Side-chain changes in a minibinder for an L,D-TPase domain

The target is an L,D-TPase catalytic domain-containing protein from Pseudonocardiaceae, and the binder is a helical miniprotein of 74 residues.

Target sequence: MRATVRTFATLLASAALVLLPTTTASASPVLPPAPPAPVPVAPAAPAPVSPTPCAITAKACMDLSSRQAWLTDGAGHITYGPVAARGGKKGAATPVGTFHVLYRDKDHYSREFDAPMPYSVFFYPGDAFHEDNPNVASNGCIHLRAASAEKFYDTLRTGDEVQVVS

Starting design: QRRRDIDPEARDREGAELFANYGDDPALRRLAPRLNGQDDPAARAELRRRLADHDPDSRTGRMARFLLDFVYPN

The two are predicted to dock like this:
């Protein structure tokens, strides 16, 4: 019963404000705008420092000596890691250099070693990042614990740059 | 080519078929490591030459195309 306040207010619209500029300045026409001055060439910016032991362009970085790996955006920003990683044993060393992902195989099985290699990311014929114990040296592959191997697998694609440094 | 760029699982299956168990052309497998670690225009030229000299549907032709398309563009 009874709540009566529905209506206030009507707005009066009317303000024509006419600003009269009273200056008829008879300025001579200015010359056309000068062409833009040549922009001085700035000195080259210093090369950005890589946040990993690898070049900035490496989307995956493996440091064999520190037993660490990273993912980056390929432009100098770490997106994942460092994580524990283990390369090949003496006499079966992981190759050092700049590589590219060849293919991925989620459920790879090594016929040579009669062993599963879950979440394989191949960057060299016969060598991949994959899930295994990162405290155990491989025969050339890069061992990552399960969560890290899955992250590498889910992130890396064919053609992505992989660097391995010693 | 573009279909393989859109379908990463098909690309992975093709890569696995071509390079698992070292494939049928050991020279292409040996050539791939020369391309890794440096930009090597001679190795890319060799891959293009192998495409021109082989049936594109052969394993050798598919390996060379795969490397040029997905691993060593340009």
């Amino acid at each position: 019963m009874r709540a009566t306040v529905r209506t206030f207010a009507t707005l009066l619209a009317s303000a024509a404000l006419v600003l009269l500029p009273t200056t008829t300045a008879s300025a001579s026409p200015v010359l056309p705008p000068a062409p833009p001055a040549p922009v001085p060439v700035a000195p080259a910016a210093p090369a950005p420092v890589s946040p990993t032991p690898c070049a900035i362009t490496a989307k995956a970085c493996m440091d064999l000596s520190s037993r660490q790996a990273w993912l980056t955006d390929g432009a100098g920003h770490i997106t994942y890691g460092p994580v524990a990683a283990r390369g090949g044993k003496k006499g079966a060393a992981t190759p050092v250099g700049t590589f590219h992902v060849l293919y991925r195989d989620k459920d790879h099985y090594s016929r040579e070693f009669d062993a599963p290699m879950p979440y394989s990311v191949f960057f060299y014929p016969g060598d991949a990042f994959h899930e295994d114990n990162p405290n155990v040296a491989s025969n050339g592959c890069i061992h990552l614990r399960a969560a890290s191997a899955e992250k590498f697998y889910d992130t890396l694609r064919t053609g992505d740059e992989v660097q391995v440094v010693s | 080519q573009r279909r393989r760029d859109i379908d990463p699982e098909a690309r992975d299956r093709e890569g696995a078929e071509l390079f698992a168990n070292y494939g049928d052309d050991p020279a292409l497998r040996r050539l791939a490591p020369r391309l890794n670690g440096q930009d090597d225009p001679a190795a890319r030229a060799e891959l293009r030459r192998r495409l021109a000299d082989h049936d594109p549907d052969s394993r050798t032709g598919r390996m060379a195309r795969f490397l040029l398309d997905f691993v060593y563009p340009n």

All structures and effects here are computed, by comparing predicted interfaces, and none is measured.

The starting design lies across target strands and their neighboring loops. On binder helix 1, D12 pairs with target R104, R11 rests on T158, A16 on Y103 and Y22 on P125, while N21 hydrogen-bonds to R111. Binder N36, on helix 2, meets target F99 and H100, and the following G37 makes a backbone hydrogen bond with T98. From helix 4, binder F66 and F70 lean on target T158, and V71 on H100. Each trial makes substitutions in the binder and is compared with the working design, the best so far.

Trial 1 combines D12T and P33G. Given this pair, the binder will likely bind the target worse. Binder D12 lies against target R104, forming a salt bridge with its side chain and a hydrogen bond to its backbone, while P33 on helix 2 only grazes target Y124. Threonine cannot supply the negative charge, and glycine may loosen the helix. The variant cannot be placed reliably, so its contacts are unknown.

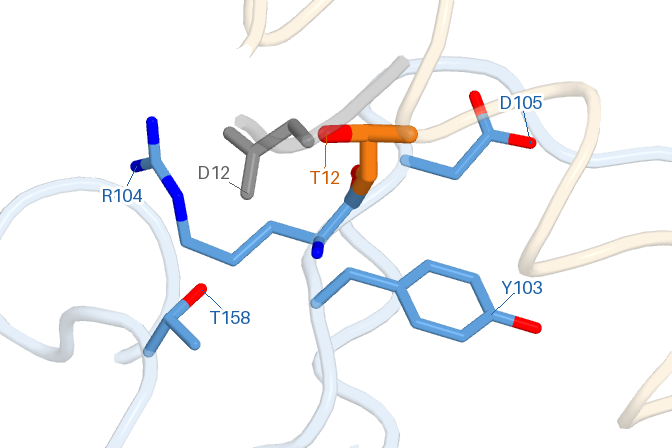
D12T beside target Y103, R104, D105 and T158, with the old side chain in gray, the new one in orange and target residues in blue. The close-ups each come from a single predicted structure, whose polar contacts are dashed; the text goes by what most predictions agree on, which may be fewer bonds.

Trial 2 pairs D12T with P33D, which appears detrimental to binding in the prediction. Again the position of the binder is uncertain. An aspartate near target Y124 evidently does not make up for the one removed beside R104, although either substitution could contribute to the loss.

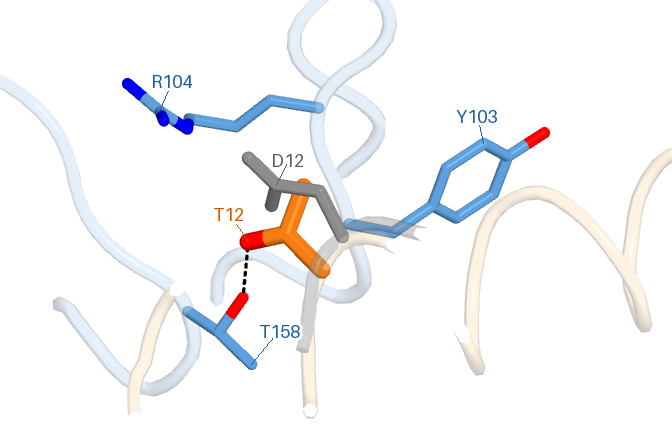
D12T with target Y103, R104 and T158.

Trial 3 makes D12T and F70W. Binding-wise, this variant is predicted to be impaired. Tryptophan adds bulk where binder F70 meets target T158, but no dependable pose shows how it fits. D12T is common to all the trials so far, which casts suspicion on the lost salt bridge without isolating it. The starting design remains the working design.

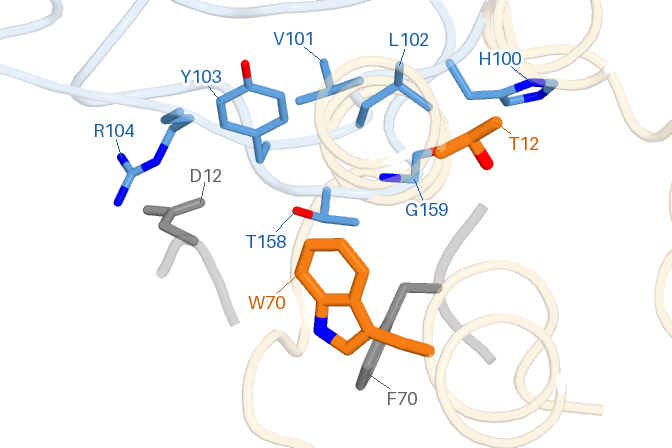
D12T and F70W, laid onto the earlier pose, with target residues including H100, R104 and T158.

Trial 4 introduces A32L and P33L on helix 2. On this prediction, they would make binding much stronger. Binder A32 has no lasting contact, whereas L32 reaches target P125. L33 brushes target Y124 as lightly as the proline does. Leucine suits the nonpolar ring of P125, and replacing a proline may also steady the helix, but the credit belongs to the pair. Both are carried forward.

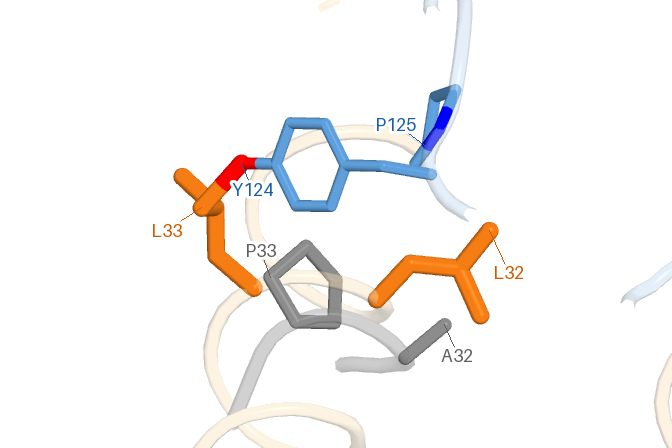
A32L and P33L facing target Y124 and P125.

Trial 5 tests D12W, which, placed in the working design, shifts predicted binding sharply for the worse. The binder loses its well-defined placement. This time position 12 changes alone, and a large neutral ring proves a poor replacement. Loss of the charge pairing with target R104 would explain both this and the threonine results, though crowding may add to it here.

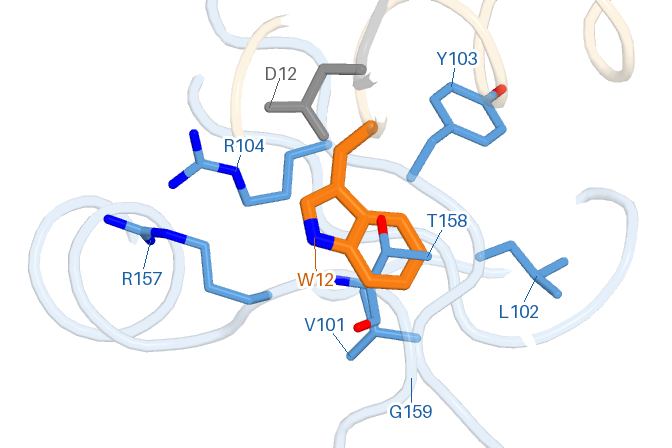
D12W, laid onto the earlier pose, among target residues including Y103, R104 and T158.

Trial 6 makes D39P in the loop after helix 2. In this variant, modelled recognition of the target is improved over the working design. Neither residue keeps a steady contact with the target, so contacts do not explain the gain. Proline restricts the backbone and might hold the loop in a useful shape. D39P is kept.

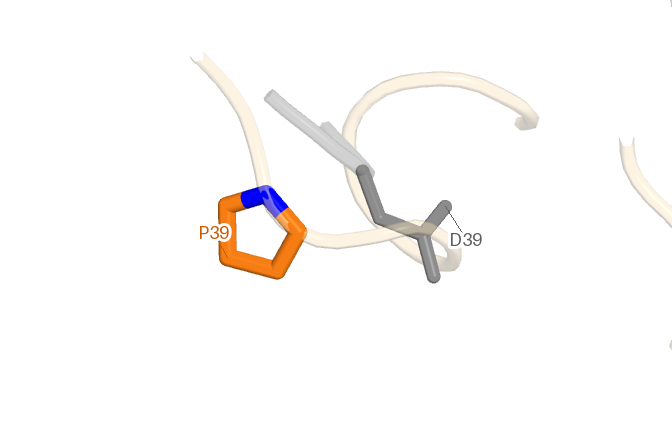
D39P, with no target residue near enough to be drawn.

Trial 7 tries G15A on helix 1. With it, the binder is expected to bind the target far worse. Binder G15 just skims target Y103, while alanine presses against both Y103 and T158, and the pose moves. Binder D12 gives up its backbone hydrogen bond and packing at target R104 and engages R157 and T158. A hydrogen bond from binder D40 to target H100 also goes. The helix seems to sit so close here that even a methyl group displaces it, and the new contacts do not compensate.

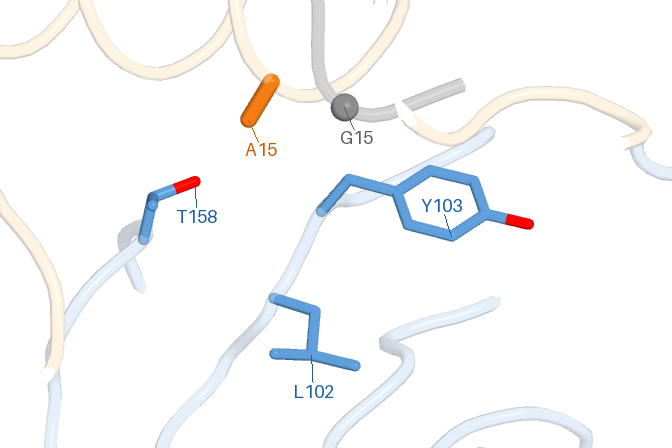
G15A against target L102, Y103 and T158.

Trial 8 makes F19A, which appears highly detrimental to predicted binding. In the working design, this helix 1 phenylalanine spans target L102, Y103 and P125, linking a strand and a loop through one nonpolar patch. With alanine, no trustworthy pose emerges. A methyl group presumably leaves too much of that patch uncovered.

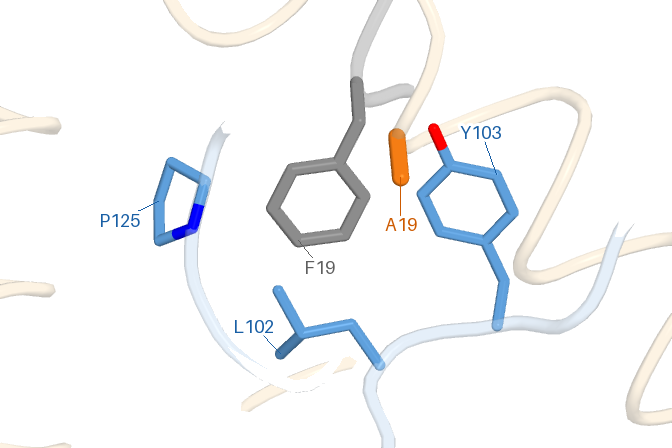
F19A with target L102, Y103 and P125.

Trial 9 combines G15P and N21Y. Binding-wise, the variant is computed to be severely impaired, and its placement is unresolved. Proline adds bulk at the close approach to target Y103 and tends to disrupt a helix. Tyrosine replaces the binder amide that hydrogen-bonds to target R111. The G15A result makes position 15 a plausible cause, but the two effects cannot be separated.

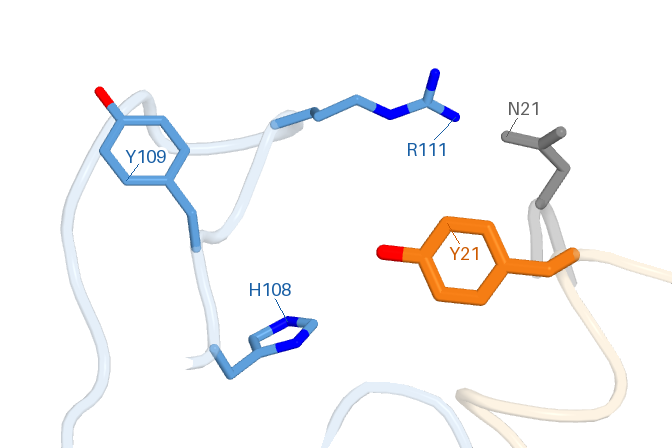
N21Y, laid onto the earlier pose, near target H108, Y109 and R111.

Trial 10 tests P8L. On this prediction, it would make binding weaker. Both proline and leucine rest against target R157, so the longer side chain finds no new partner, while the hydrogen bond between binder D40 and target H100 disappears elsewhere. Proline may help set the start of helix 1, but the local contacts do not account for the decline.

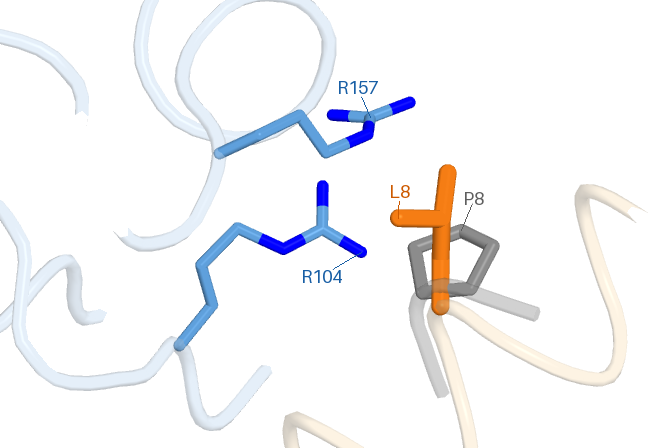
P8L near target R104 and R157.

Trial 11 makes D5K in the loop before helix 1, which shifts modelled binding favorably. Binder D5 has a faint contact with target R157, and K5 has no persistent partner. Farther off, binder R29 settles against target Y124 and P125 and hydrogen-bonds to the P125 backbone, as binder Y22 leaves P125. The benefit may come from this rearrangement, though how the lysine would cause it is unclear. D5K joins the working design.

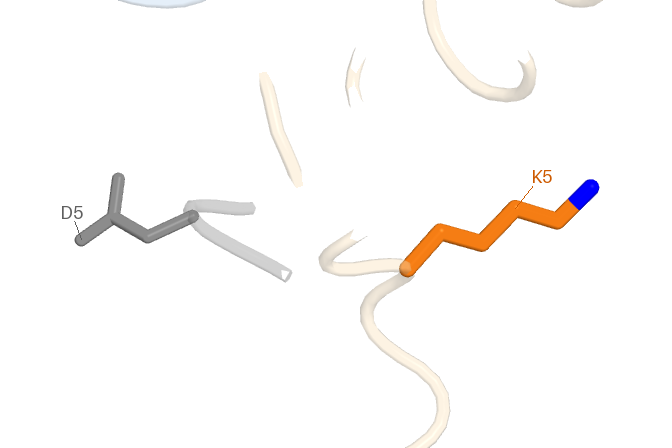
D5K, with the old binder laid onto the new pose and no target residue close enough to show.

Trial 12 tries R29I on helix 2. In this variant, predicted recognition of the target is far poorer than in the working design. Isoleucine still touches target P125 but loses Y124 and cannot donate the side-chain hydrogen bond to the P125 backbone. Binder F19 also slips off P125, while Y22 moves onto P125 and G126 and hydrogen-bonds to target E112. The site seems to need the reach and polar tip of arginine, which a short branched side chain lacks.

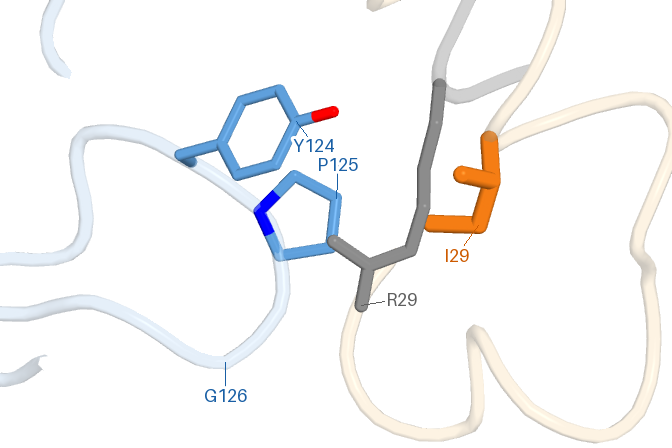
R29I beside target Y124, P125 and G126.

Trial 13 makes Y72K in the loop after helix 4. Given this substitution, the binder will likely bind much worse. The tyrosine ring lies against target H100, which lysine hardly reaches, and the pose shifts. Binder F19 leaves target P125, and R29 loses Y124 and its backbone hydrogen bond. New contacts from binder D12 to T158, Y22 to P125 and L32 to L102 do not offset this. The flat ring may brace the binder in a way a flexible, charged chain cannot.

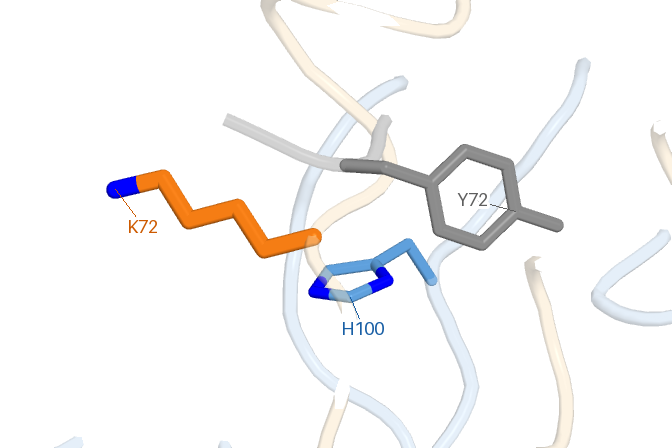
Y72K at target H100, with the old binder laid onto the new pose.

Trial 14 tests V71S on helix 4, which appears very damaging to computed binding. In the working design, binder V71 sits against target L102, while serine holds no stable contact. The binder moves, with N36 losing target T98 and Y22 returning to P125. A small polar group is probably a poor match for the hydrophobic leucine it would face.

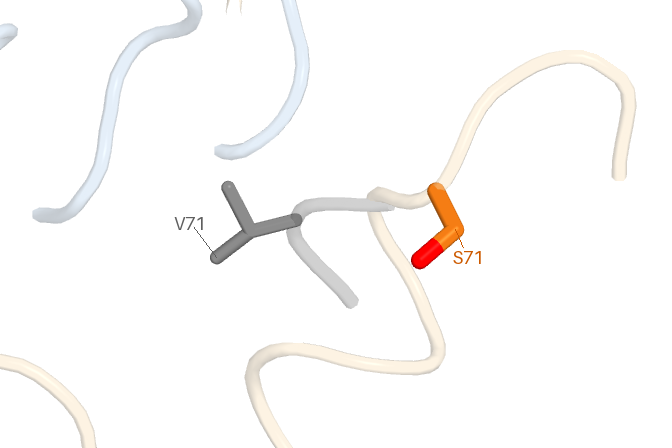
V71S, with the old binder laid onto the new pose and no target residue within drawing range.

Trial 15 combines D12Y and G23W. Binding-wise, the variant is predicted to be greatly impaired, with no clear docking position. Tyrosine removes the charge facing target R104, and tryptophan puts a large ring where the binder's loop glycine lightly touches target P125. The result agrees with the other replacements of D12, but G23W may do harm of its own.

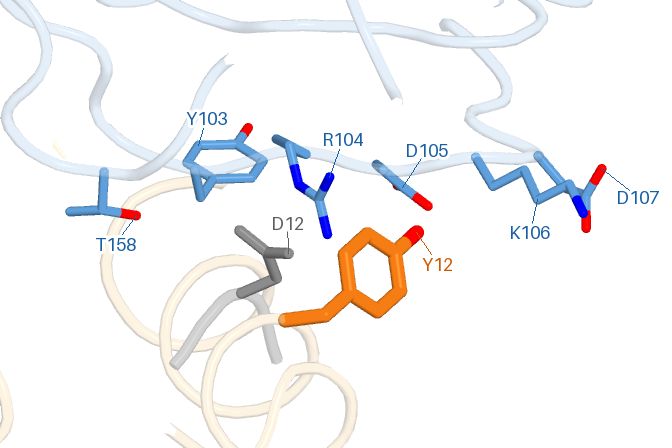
D12Y, laid onto the earlier pose, near target residues including Y103, R104 and T158.

Trial 16 pairs F19L with L32M. On this prediction, they would make binding much weaker. Binder L19 retains target L102 and Y103 but no longer reaches P125. M32 keeps P125 and adds L102. Both positions stay hydrophobic, so shape seems to matter as well. As with F19A, a smaller residue may fail to span the patch, although the methionine could share the blame.

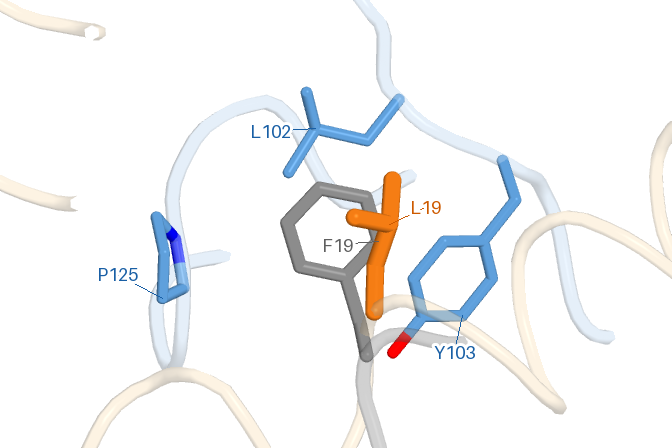
F19L with target L102, Y103 and P125.

The best design overall is the one from trial 11, carrying D5K, A32L, P33L and D39P. It is predicted to bind far better than the start, and its interface is modelled with confidence.

Final design: QRRRKIDPEARDREGAELFANYGDDPALRRLLLRLNGQPDPAARAELRRRLADHDPDSRTGRMARFLLDFVYPN

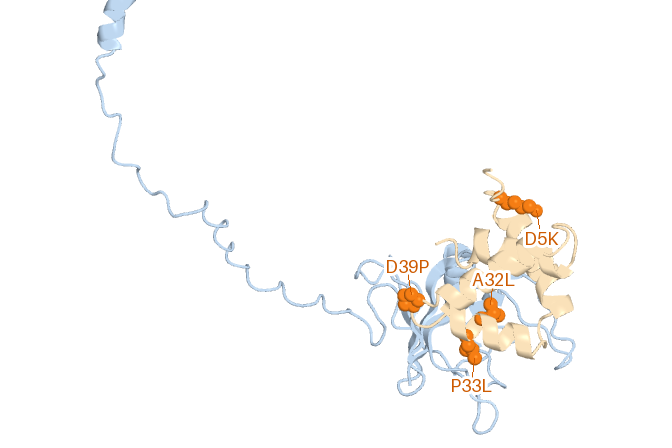
The final complex, with the target in pale blue, the binder in pale orange and side chains that differ from the start as orange spheres.

For this target, the predictions favor a binder that covers the nonpolar surface of L102, Y103 and P125 while pairing an acid with R104. On binder helix 1, that means aspartate at 12, glycine at 15 to allow a close approach, and phenylalanine at 19 to span the patch. On helix 2, they favor arginine at 29 for target Y124 and the P125 backbone, and leucines at 32 and 33, supported as a pair. Near the binder's C-terminus, they favor a hydrophobic valine at 71 against target L102 and an aromatic tyrosine at 72 against H100. Binder R11, A16, N36 and F66 complete the interface but are untested. Lysine at 5 and prolines at 8 and 39 are preferred for reasons the contacts leave open. The changes to avoid, on these predictions, are removing the charge at 12, adding bulk at 15, shrinking 19 or 29, and putting small polar or flexible charged residues at 71 and 72, respectively.